# Reading a nanobody interface on a bacterial CoA-binding protein

The target, a bacterial CoA-binding protein: MSDKRQRVVVVGASPNPERYSNRAMRMLLEHGHEAIPVHPAVAQIEGVPACKSLAEVSGPVDTATLYVSPIRSSAMQEELLKLKPQRVIFNPGAENPALRDALESADIKTIEACTLVMLRTKQF

The starting binder, a nanobody of 126 residues: QVQLQESGGGLVAAGGSLRLSCAASGNTVRIDAFGWYRQAPGKERELVASILNKTLKNYADSVKGRFTISRDNAKNTVYLAMASLKPEDTAVYYCAAFIAPHEDDDSDDPDDFEYWGQGTQVTVSS

Co-folded model of the target and the binder:
Amino acid sequence: MSDKRQRVVVVGASPNPERYSNRAMRMLLEHGHEAIPVHPAVAQIEGVPACKSLAEVSGPVDTATLYVSPIRSSAMQEELLKLKPQRVIFNPGAENPALRDALESADIKTIEACTLVMLRTKQF
Amino acid sequence: QVQLQESGGGLVAAGGSLRLSCAASGNTVRIDAFGWYRQAPGKERELVASILNKTLKNYADSVKGRFTISRDNAKNTVYLAMASLKPEDTAVYYCAAFIAPHEDDDSDDPDDFEYWGQGTQVTVSS
Repeated sequence: MSDKRQRVVVVGASPNPERYSNRAMRMLLEHGHEAIPVHPAVAQIEGVPACKSLAEVSGPVDTATLYVSPIRSSAMQEELLKLKPQRVIFNPGAENPALRDALESADIKTIEACTLVMLRTKQF
Repeated sequence: QVQLQESGGGLVAAGGSLRLSCAASGNTVRIDAFGWYRQAPGKERELVASILNKTLKNYADSVKGRFTISRDNAKNTVYLAMASLKPEDTAVYYCAAFIAPHEDDDSDDPDDFEYWGQGTQVTVSS
């Protein structure tokens, strides 16, 4: 249950410690998860090398947590489908019904929830 | 601000039942999750049960099958129904409420997103 270590991709991770996607990186690492930041320009976030895109992520992914606008996540639909994470989380403000429907049609589970709250309540 | 008030604790014999209540007041419209936590003497506070998005429930292994969390959204109240109580369940029980922040919110202050009650004592006698 909540103690399983996951391999997590943080889409739209930020190097700014006041941003929720940076806080998610830190809390995922504190909970013993592998957290892979995806950011188009930054080389590393919280000491972890960043991937410039989802296409650079190799190996199986348990969760992709989205911190990007629906416009940006819609542009990533093909990459998300190829990645085939077991689950995609739409954080507050990142909700994308069309992408959600496409992911669920491909048997990728989705949830609309705050990753920080899920970690604090052992729902992650 | 959100204020949380627990009630329903007390002394109960082993095998008995109690129902804890946690009433939320103040700026409650954005509460996304509630949790029940407990702290026994000499131990760290631990999660007992949580409810996220009004539907997703989680329980500690030690209480699974015996405790049930539920939420009355009209009253902004969360409950913990505790059955088959054991002396090991003796602890102070705390209610917590969590507000899910949005990236376009004006506040990053943790005090705006996480709230705790003062706790209610549960004592289970052998």

The site centres on the target's C-terminal stretch, where a strand carrying Glu112 leads through Cys114 into a helix bearing Val117, Arg120 and Thr121, followed by Lys122 and Gln123. The binder's framework and CDR2 meet this stretch, while CDR3 touches the helix and reaches target Pro92 and the segment from Glu18 to Arg23. Numbering is sequential along each chain and follows no antibody scheme.

All structures and outcomes here are computed predictions, untested by experiment. Each trial mutates the incumbent, meaning the best design so far.

## 1. I51T and N53T

What happens when I51T and N53T put two threonines into CDR2?

The result is a large predicted loss. In the incumbent, Ile51 only grazes target Gln123, while Asn53 hydrogen-bonds to the backbone of target Glu112. Threonine's shorter reach may break that bond, but the variant cannot be placed reliably and neither mutation is isolated.

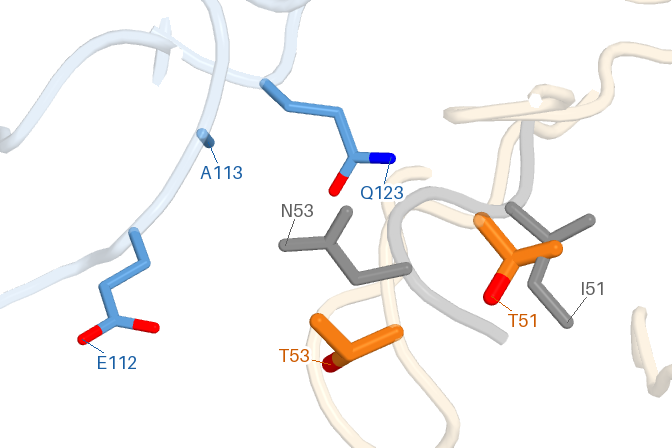
I51T and N53T, with old side chains in gray, new ones in orange, and target Glu112, Ala113 and Gln123 in blue. Dashes in these pictures mark polar contacts in a single prediction; the text counts only contacts that most of the models share.

## 2. N53T and A100E

How does N53T fare alongside A100E in CDR3?

This pair is predicted to be severely damaging. Besides replacing the asparagine that bonds to target Glu112, it puts a charge where a small alanine brushes target Pro92, Cys114 and Val117. That largely nonpolar patch probably suits glutamate poorly, though the new contacts are uncertain.

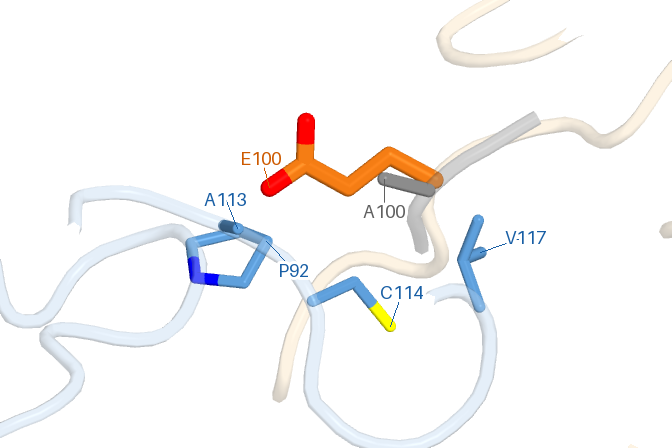
A100E beside target Pro92, Cys114 and Val117.

## 3. L52I and N58Y

What do L52I and N58Y, both in CDR2, do to the design?

They make it inferior by the score. Binder Leu52 rests against target Gln123, and binder Asn58 both touches target Lys122 and bonds to its backbone. Isoleucine branches closer to the main chain and tyrosine adds bulk, but without a dependable pose neither can be singled out.

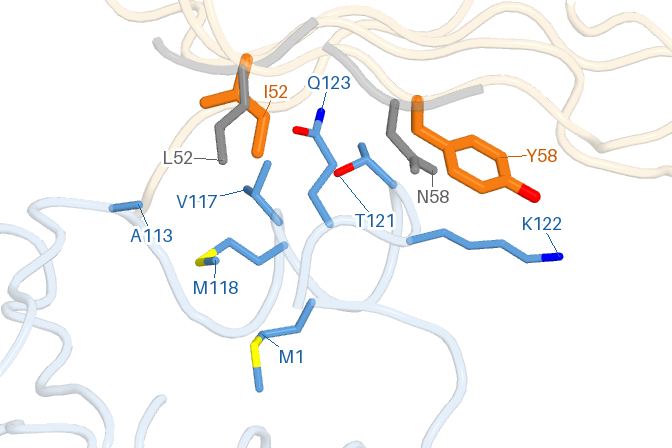
L52I and N58Y near target Met118, Lys122 and Gln123.

## 4. S50R and D108N

What follows from S50R in CDR2 and D108N in CDR3?

A large predicted loss follows, with no trustworthy placement. Binder Ser50 fits against target Thr121, hydrogen-bonding to its backbone and to target Gln123, so arginine may be too big. Binder Asp108 lies near target Glu18 and bonds through its backbone to target Arg23. Neutralising it could ease repulsion from the glutamate, but no benefit shows in this pair.

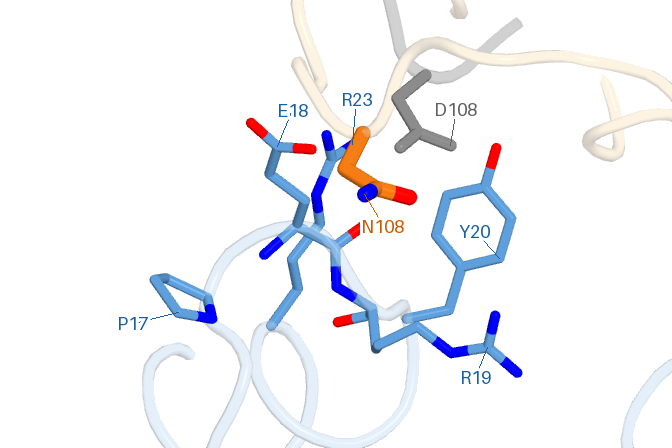
D108N near target Glu18, Tyr20 and Arg23, with the variant laid onto the earlier design's pose.

## 5. F98I and A100L

How does the design respond to F98I and A100L in CDR3?

It is far inferior by the score, and its binding mode is unresolved. Binder Phe98 spreads across target Val117, Arg120 and Thr121, a surface that isoleucine may cover less well. Leucine could also crowd the spot where binder Ala100 approaches target Pro92 and Cys114.

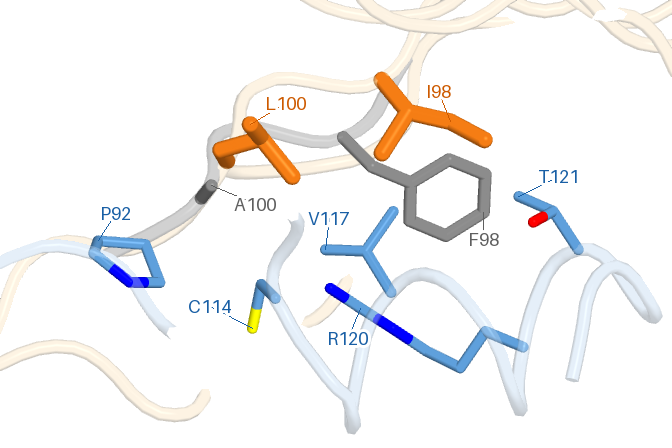
F98I and A100L with target Pro92, Cys114, Val117, Arg120 and Thr121.

## 6. F98H and D108N

What is the effect of combining F98H with D108N?

The combination is predicted to be highly damaging. Histidine is smaller and more polar than phenylalanine, so it may be a poorer partner for target Val117 and its helix. However, D108N also alters the residue beside target Glu18 and Arg23, and no reliable pose separates their effects.

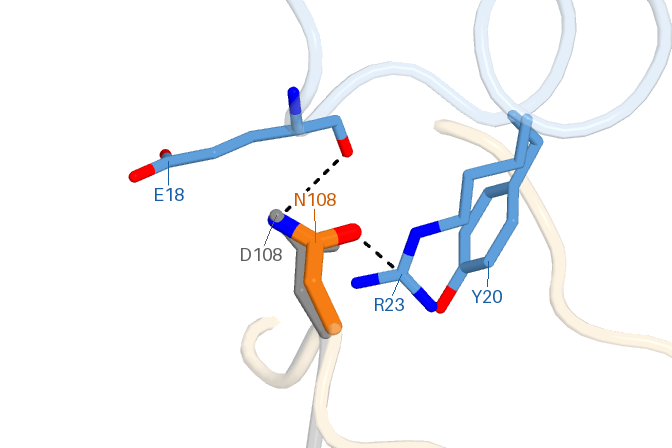
D108N with target Glu18, Tyr20 and Arg23.

## 7. F98Y and S107T

Where do F98Y and S107T leave the design?

They are predicted to be tolerated, with little change, so the incumbent stays. Binder Tyr98 keeps the packing against target Val117, Arg120 and Thr121, suggesting that a six-membered aromatic ring suits this helix. The backbone bonds from binder positions 107 and 108 to target Tyr20 and Arg23 disappear, while binder Phe113 gains contact with target Val117 and Arg120.

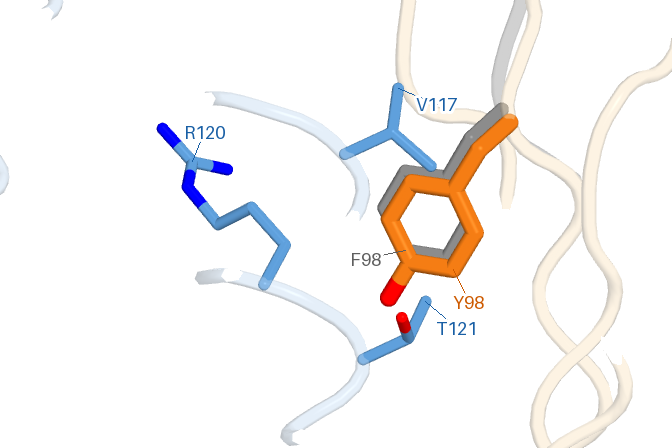
F98Y against target Val117, Arg120 and Thr121.

## 8. K57I and P101S

What comes of K57I in CDR2 together with P101S in CDR3?

The predicted loss is large. Binder Lys57 scarcely reaches target Gln123, whereas binder Pro101 lies against target Tyr20 and Cys114. Serine would give up both nonpolar surface and backbone rigidity, a plausible cause that the paired mutations and uncertain pose leave unconfirmed.

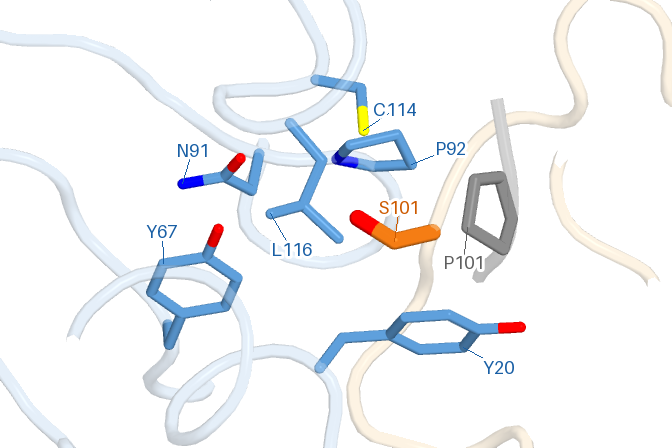
P101S among target Tyr20, Pro92 and Cys114.

## 9. I51R and L52Y

How do the larger CDR2 side chains of I51R and L52Y perform?

They finish about level by the score and are not carried forward. Binder Arg51, like isoleucine, only skims target Gln123. Binder Tyr52 keeps leucine's contact with that residue, extends over target Ala113, Val117 and Met118, and bonds to the backbone of target Cys114. These additions may be offset by the bonds that binder Asn53 and Asp108 lose to target Glu112 and Arg23.

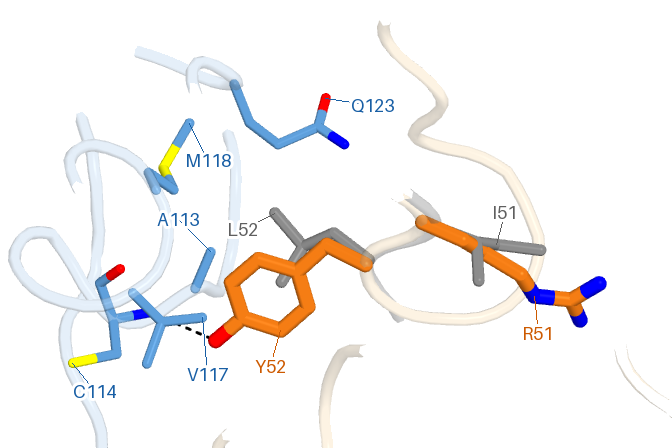
I51R and L52Y with target Ala113, Cys114, Val117, Met118 and Gln123.

## 10. S50R and L52V

What if S50R is paired with L52V?

The variant is far inferior by the score and lacks a credible pose. Arginine again replaces the compact serine bonded to target Thr121 and Gln123, while valine shortens the side chain resting on the latter. Both pairs containing S50R fare badly, which suggests crowding without proving it.

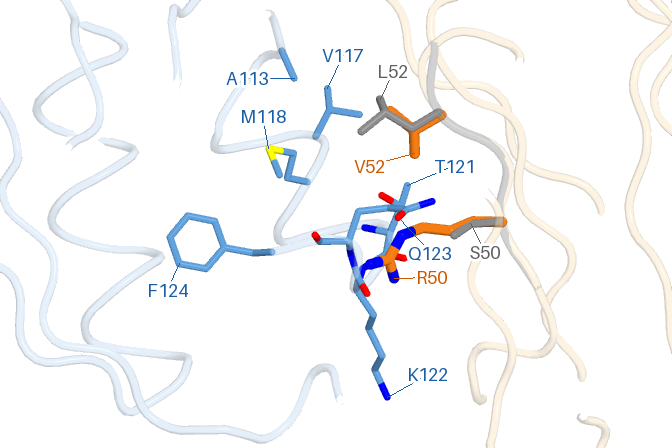
S50R and L52V near target Thr121, Lys122 and Gln123, with the variant laid onto the earlier design's pose.

## 11. N58Y and P110G

How does N58Y fare with P110G in CDR3?

This is a predicted gain, and the variant becomes the incumbent. Binder Tyr58 gives up asparagine's hydrogen bond but still lies against target Lys122, whose long aliphatic stem can suit a ring. Binder position 110 has no lasting target contact before or after, and the backbone bonds from binder Ser107 and Asp108 to target Tyr20 and Arg23 are lost.

The contacts do not explain the gain. Since N58Y also appears in the predicted loss of trial 3, its partner mutation seems to matter; glycine may let CDR3 settle differently.

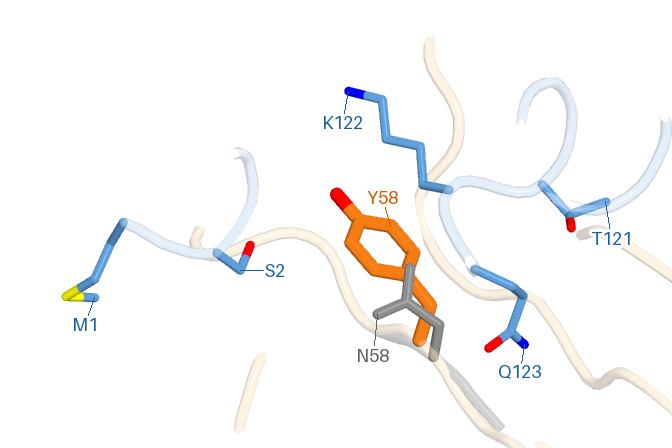
N58Y beside target Thr121, Lys122 and Gln123.

## 12. S50Q and L52F

What do S50Q and L52F do to this incumbent?

They are predicted to be strongly damaging, and the new contacts cannot be assigned with confidence. Both enlarge side chains that touch target Gln123. Because an aromatic ring at binder position 52 is tolerated in trial 9, suspicion falls more on glutamine, which may be too long to reproduce serine's bonds to target Thr121 and Gln123.

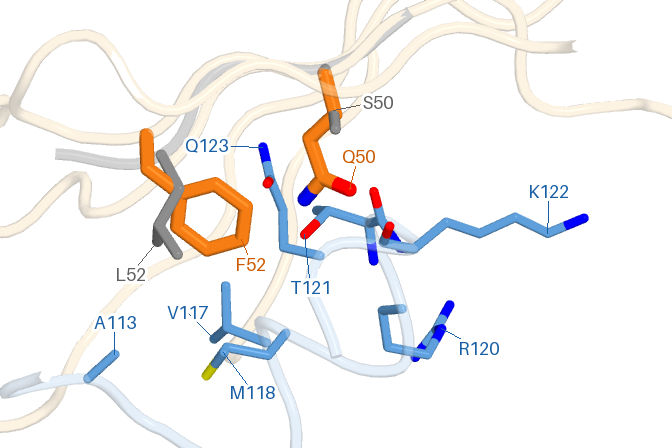
S50Q and L52F near target Val117, Thr121 and Gln123, with the variant laid onto the earlier design's pose.

## 13. N53S and G110N

What results from N53S in CDR2 and G110N in CDR3?

A large predicted loss results, leaving the pose in doubt. Serine may fall short of the target Glu112 backbone that binder Asn53 reaches. Yet trial 9 loses that bond with little net change, so the asparagine may also help shape CDR2. Binder Gly110 has no stable target contact, but replacing it could alter CDR3.

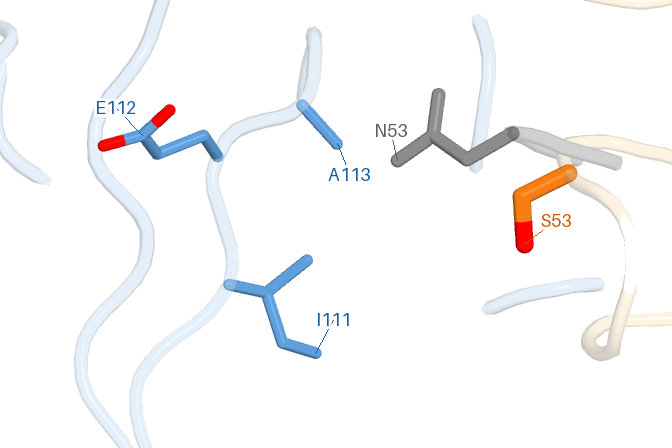
N53S alongside target Ile111, Glu112 and Ala113.

## 14. D32Q and D104A

What happens when D32Q in CDR1 and D104A in CDR3 remove two negative charges?

The pair is predicted to be highly advantageous, and both mutations join the incumbent. Neither aspartate engages the target consistently. Binder Gln32 now meets target Ala113 and bonds to the backbone of target Cys114. Binder Ala104 nestles against target Tyr67, Gly93 and Ala94, forming a backbone-to-backbone bond with target Pro92.

Elsewhere, binder Leu52 gains contact with target Ala113, and the backbones of binder Asp105 and Asp106 bond to target Arg19 and Tyr20. Neutral side chains are easier to bury than carboxylates, which may permit this closer fit, though each mutation's share is unknown.

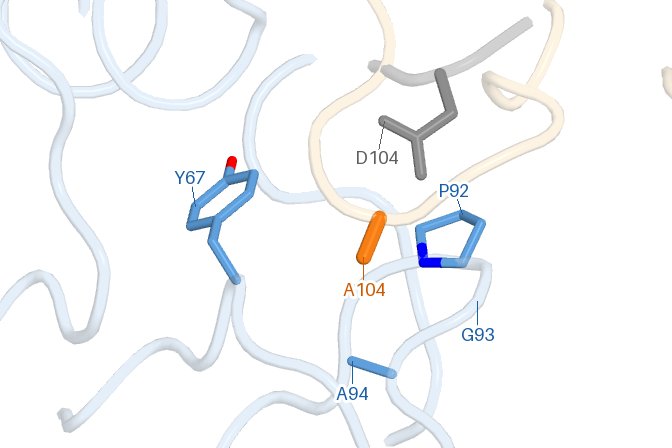
D104A with target Tyr67, Pro92, Gly93 and Ala94, with the old binder laid onto the new pose.

## 15. P101L and S107G

How do P101L and S107G in CDR3 compare with the incumbent?

They are roughly equal by the score and are not kept. Binder Leu101 retains proline's packing on target Tyr20 and Cys114 but not Pro92, suggesting that another nonpolar residue can serve here. Binder position 107 remains marginal. Binder His102 picks up target Pro92 and Gly93, and binder Asp61 bonds to target Met1, perhaps compensating as binder Ala104 and Asp105 lose backbone bonds to target Pro92 and Arg19.

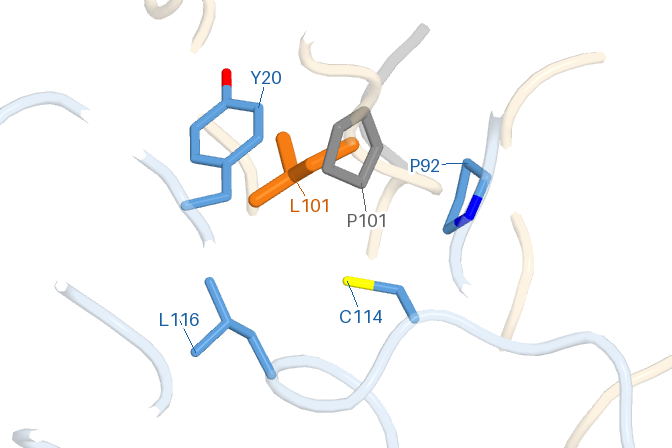
P101L with target Tyr20, Pro92, Cys114 and Leu116.

## 16. F113G and E114W

What is the effect of F113G and E114W in CDR3?

They bring a large predicted loss. Binder Phe113 packs against target Arg23, Leu116 and Arg120, and glycine keeps none of this. Binder Trp114 touches target Arg120 but cannot form glutamate's salt bridge. New salt bridges from binder Asp106 and Asp112 to target Arg19 and Arg23 appear insufficient, especially as binder Asp105 and Asp106 lose backbone bonds to target Arg19 and Tyr20.

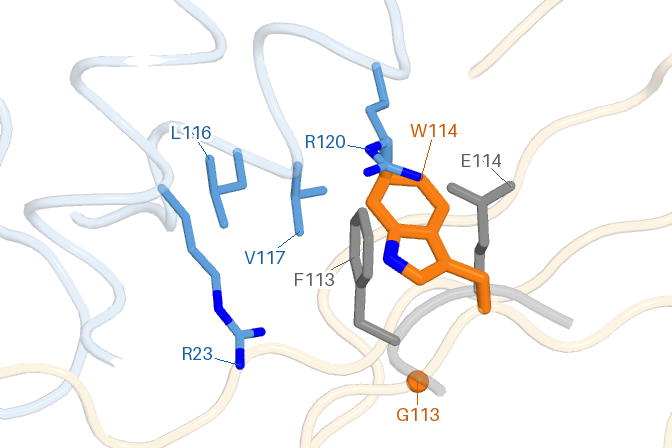
F113G and E114W with target Arg23, Leu116, Val117 and Arg120.

## What this target wants from a binder

The best design carries D32Q, N58Y, D104A and P110G. It is far superior to the start by the score, and its interface is confidently predicted.

Its sequence: QVQLQESGGGLVAAGGSLRLSCAASGNTVRIQAFGWYRQAPGKERELVASILNKTLKYYADSVKGRFTISRDNAKNTVYLAMASLKPEDTAVYYCAAFIAPHEADDSDDGDDFEYWGQGTQVTVSS

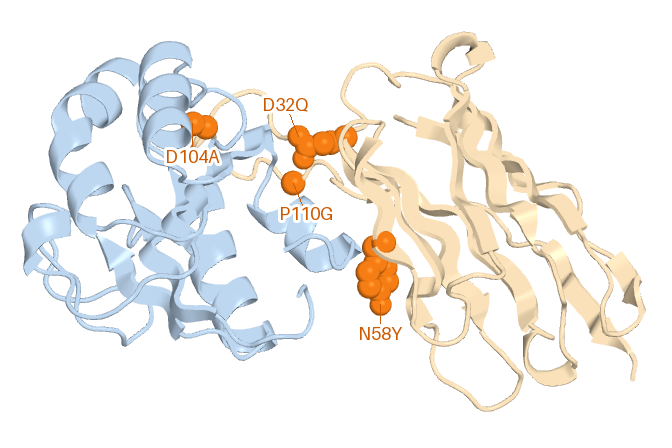
The whole final complex, with the target in pale blue, the binder in pale orange and the side chains that differ from the start as orange spheres.

Because all mutations come in pairs, preferences at single positions are inferences. Over the target helix from Leu116 to Thr121, the predictions favor aromatic cover from phenylalanine or tyrosine at binder position 98 and from binder Phe113, with binder Glu114 pairing with target Arg120.

Along the flanking target strand and tail, they favor neutral polar side chains that reach backbone groups: binder Gln32, Asn53 and a small Ser50. Leucine or tyrosine at binder position 52 supplies packing, as does binder Tyr58. Binder Tyr37, Leu47 and Leu56 also make contacts but are never varied.

In CDR3, they favor a nonpolar residue at position 101 and a small, uncharged Ala104 against the target's Pro92 loop. Binder Asp105, Asp106 and Asp108 line the target segment around Tyr20, with the last forming a salt bridge to target Arg23.

The predictions argue against long side chains at binder positions 50 and 100, replacing binder Asn53, and stripping the aromatic cover or the salt bridge from the target helix.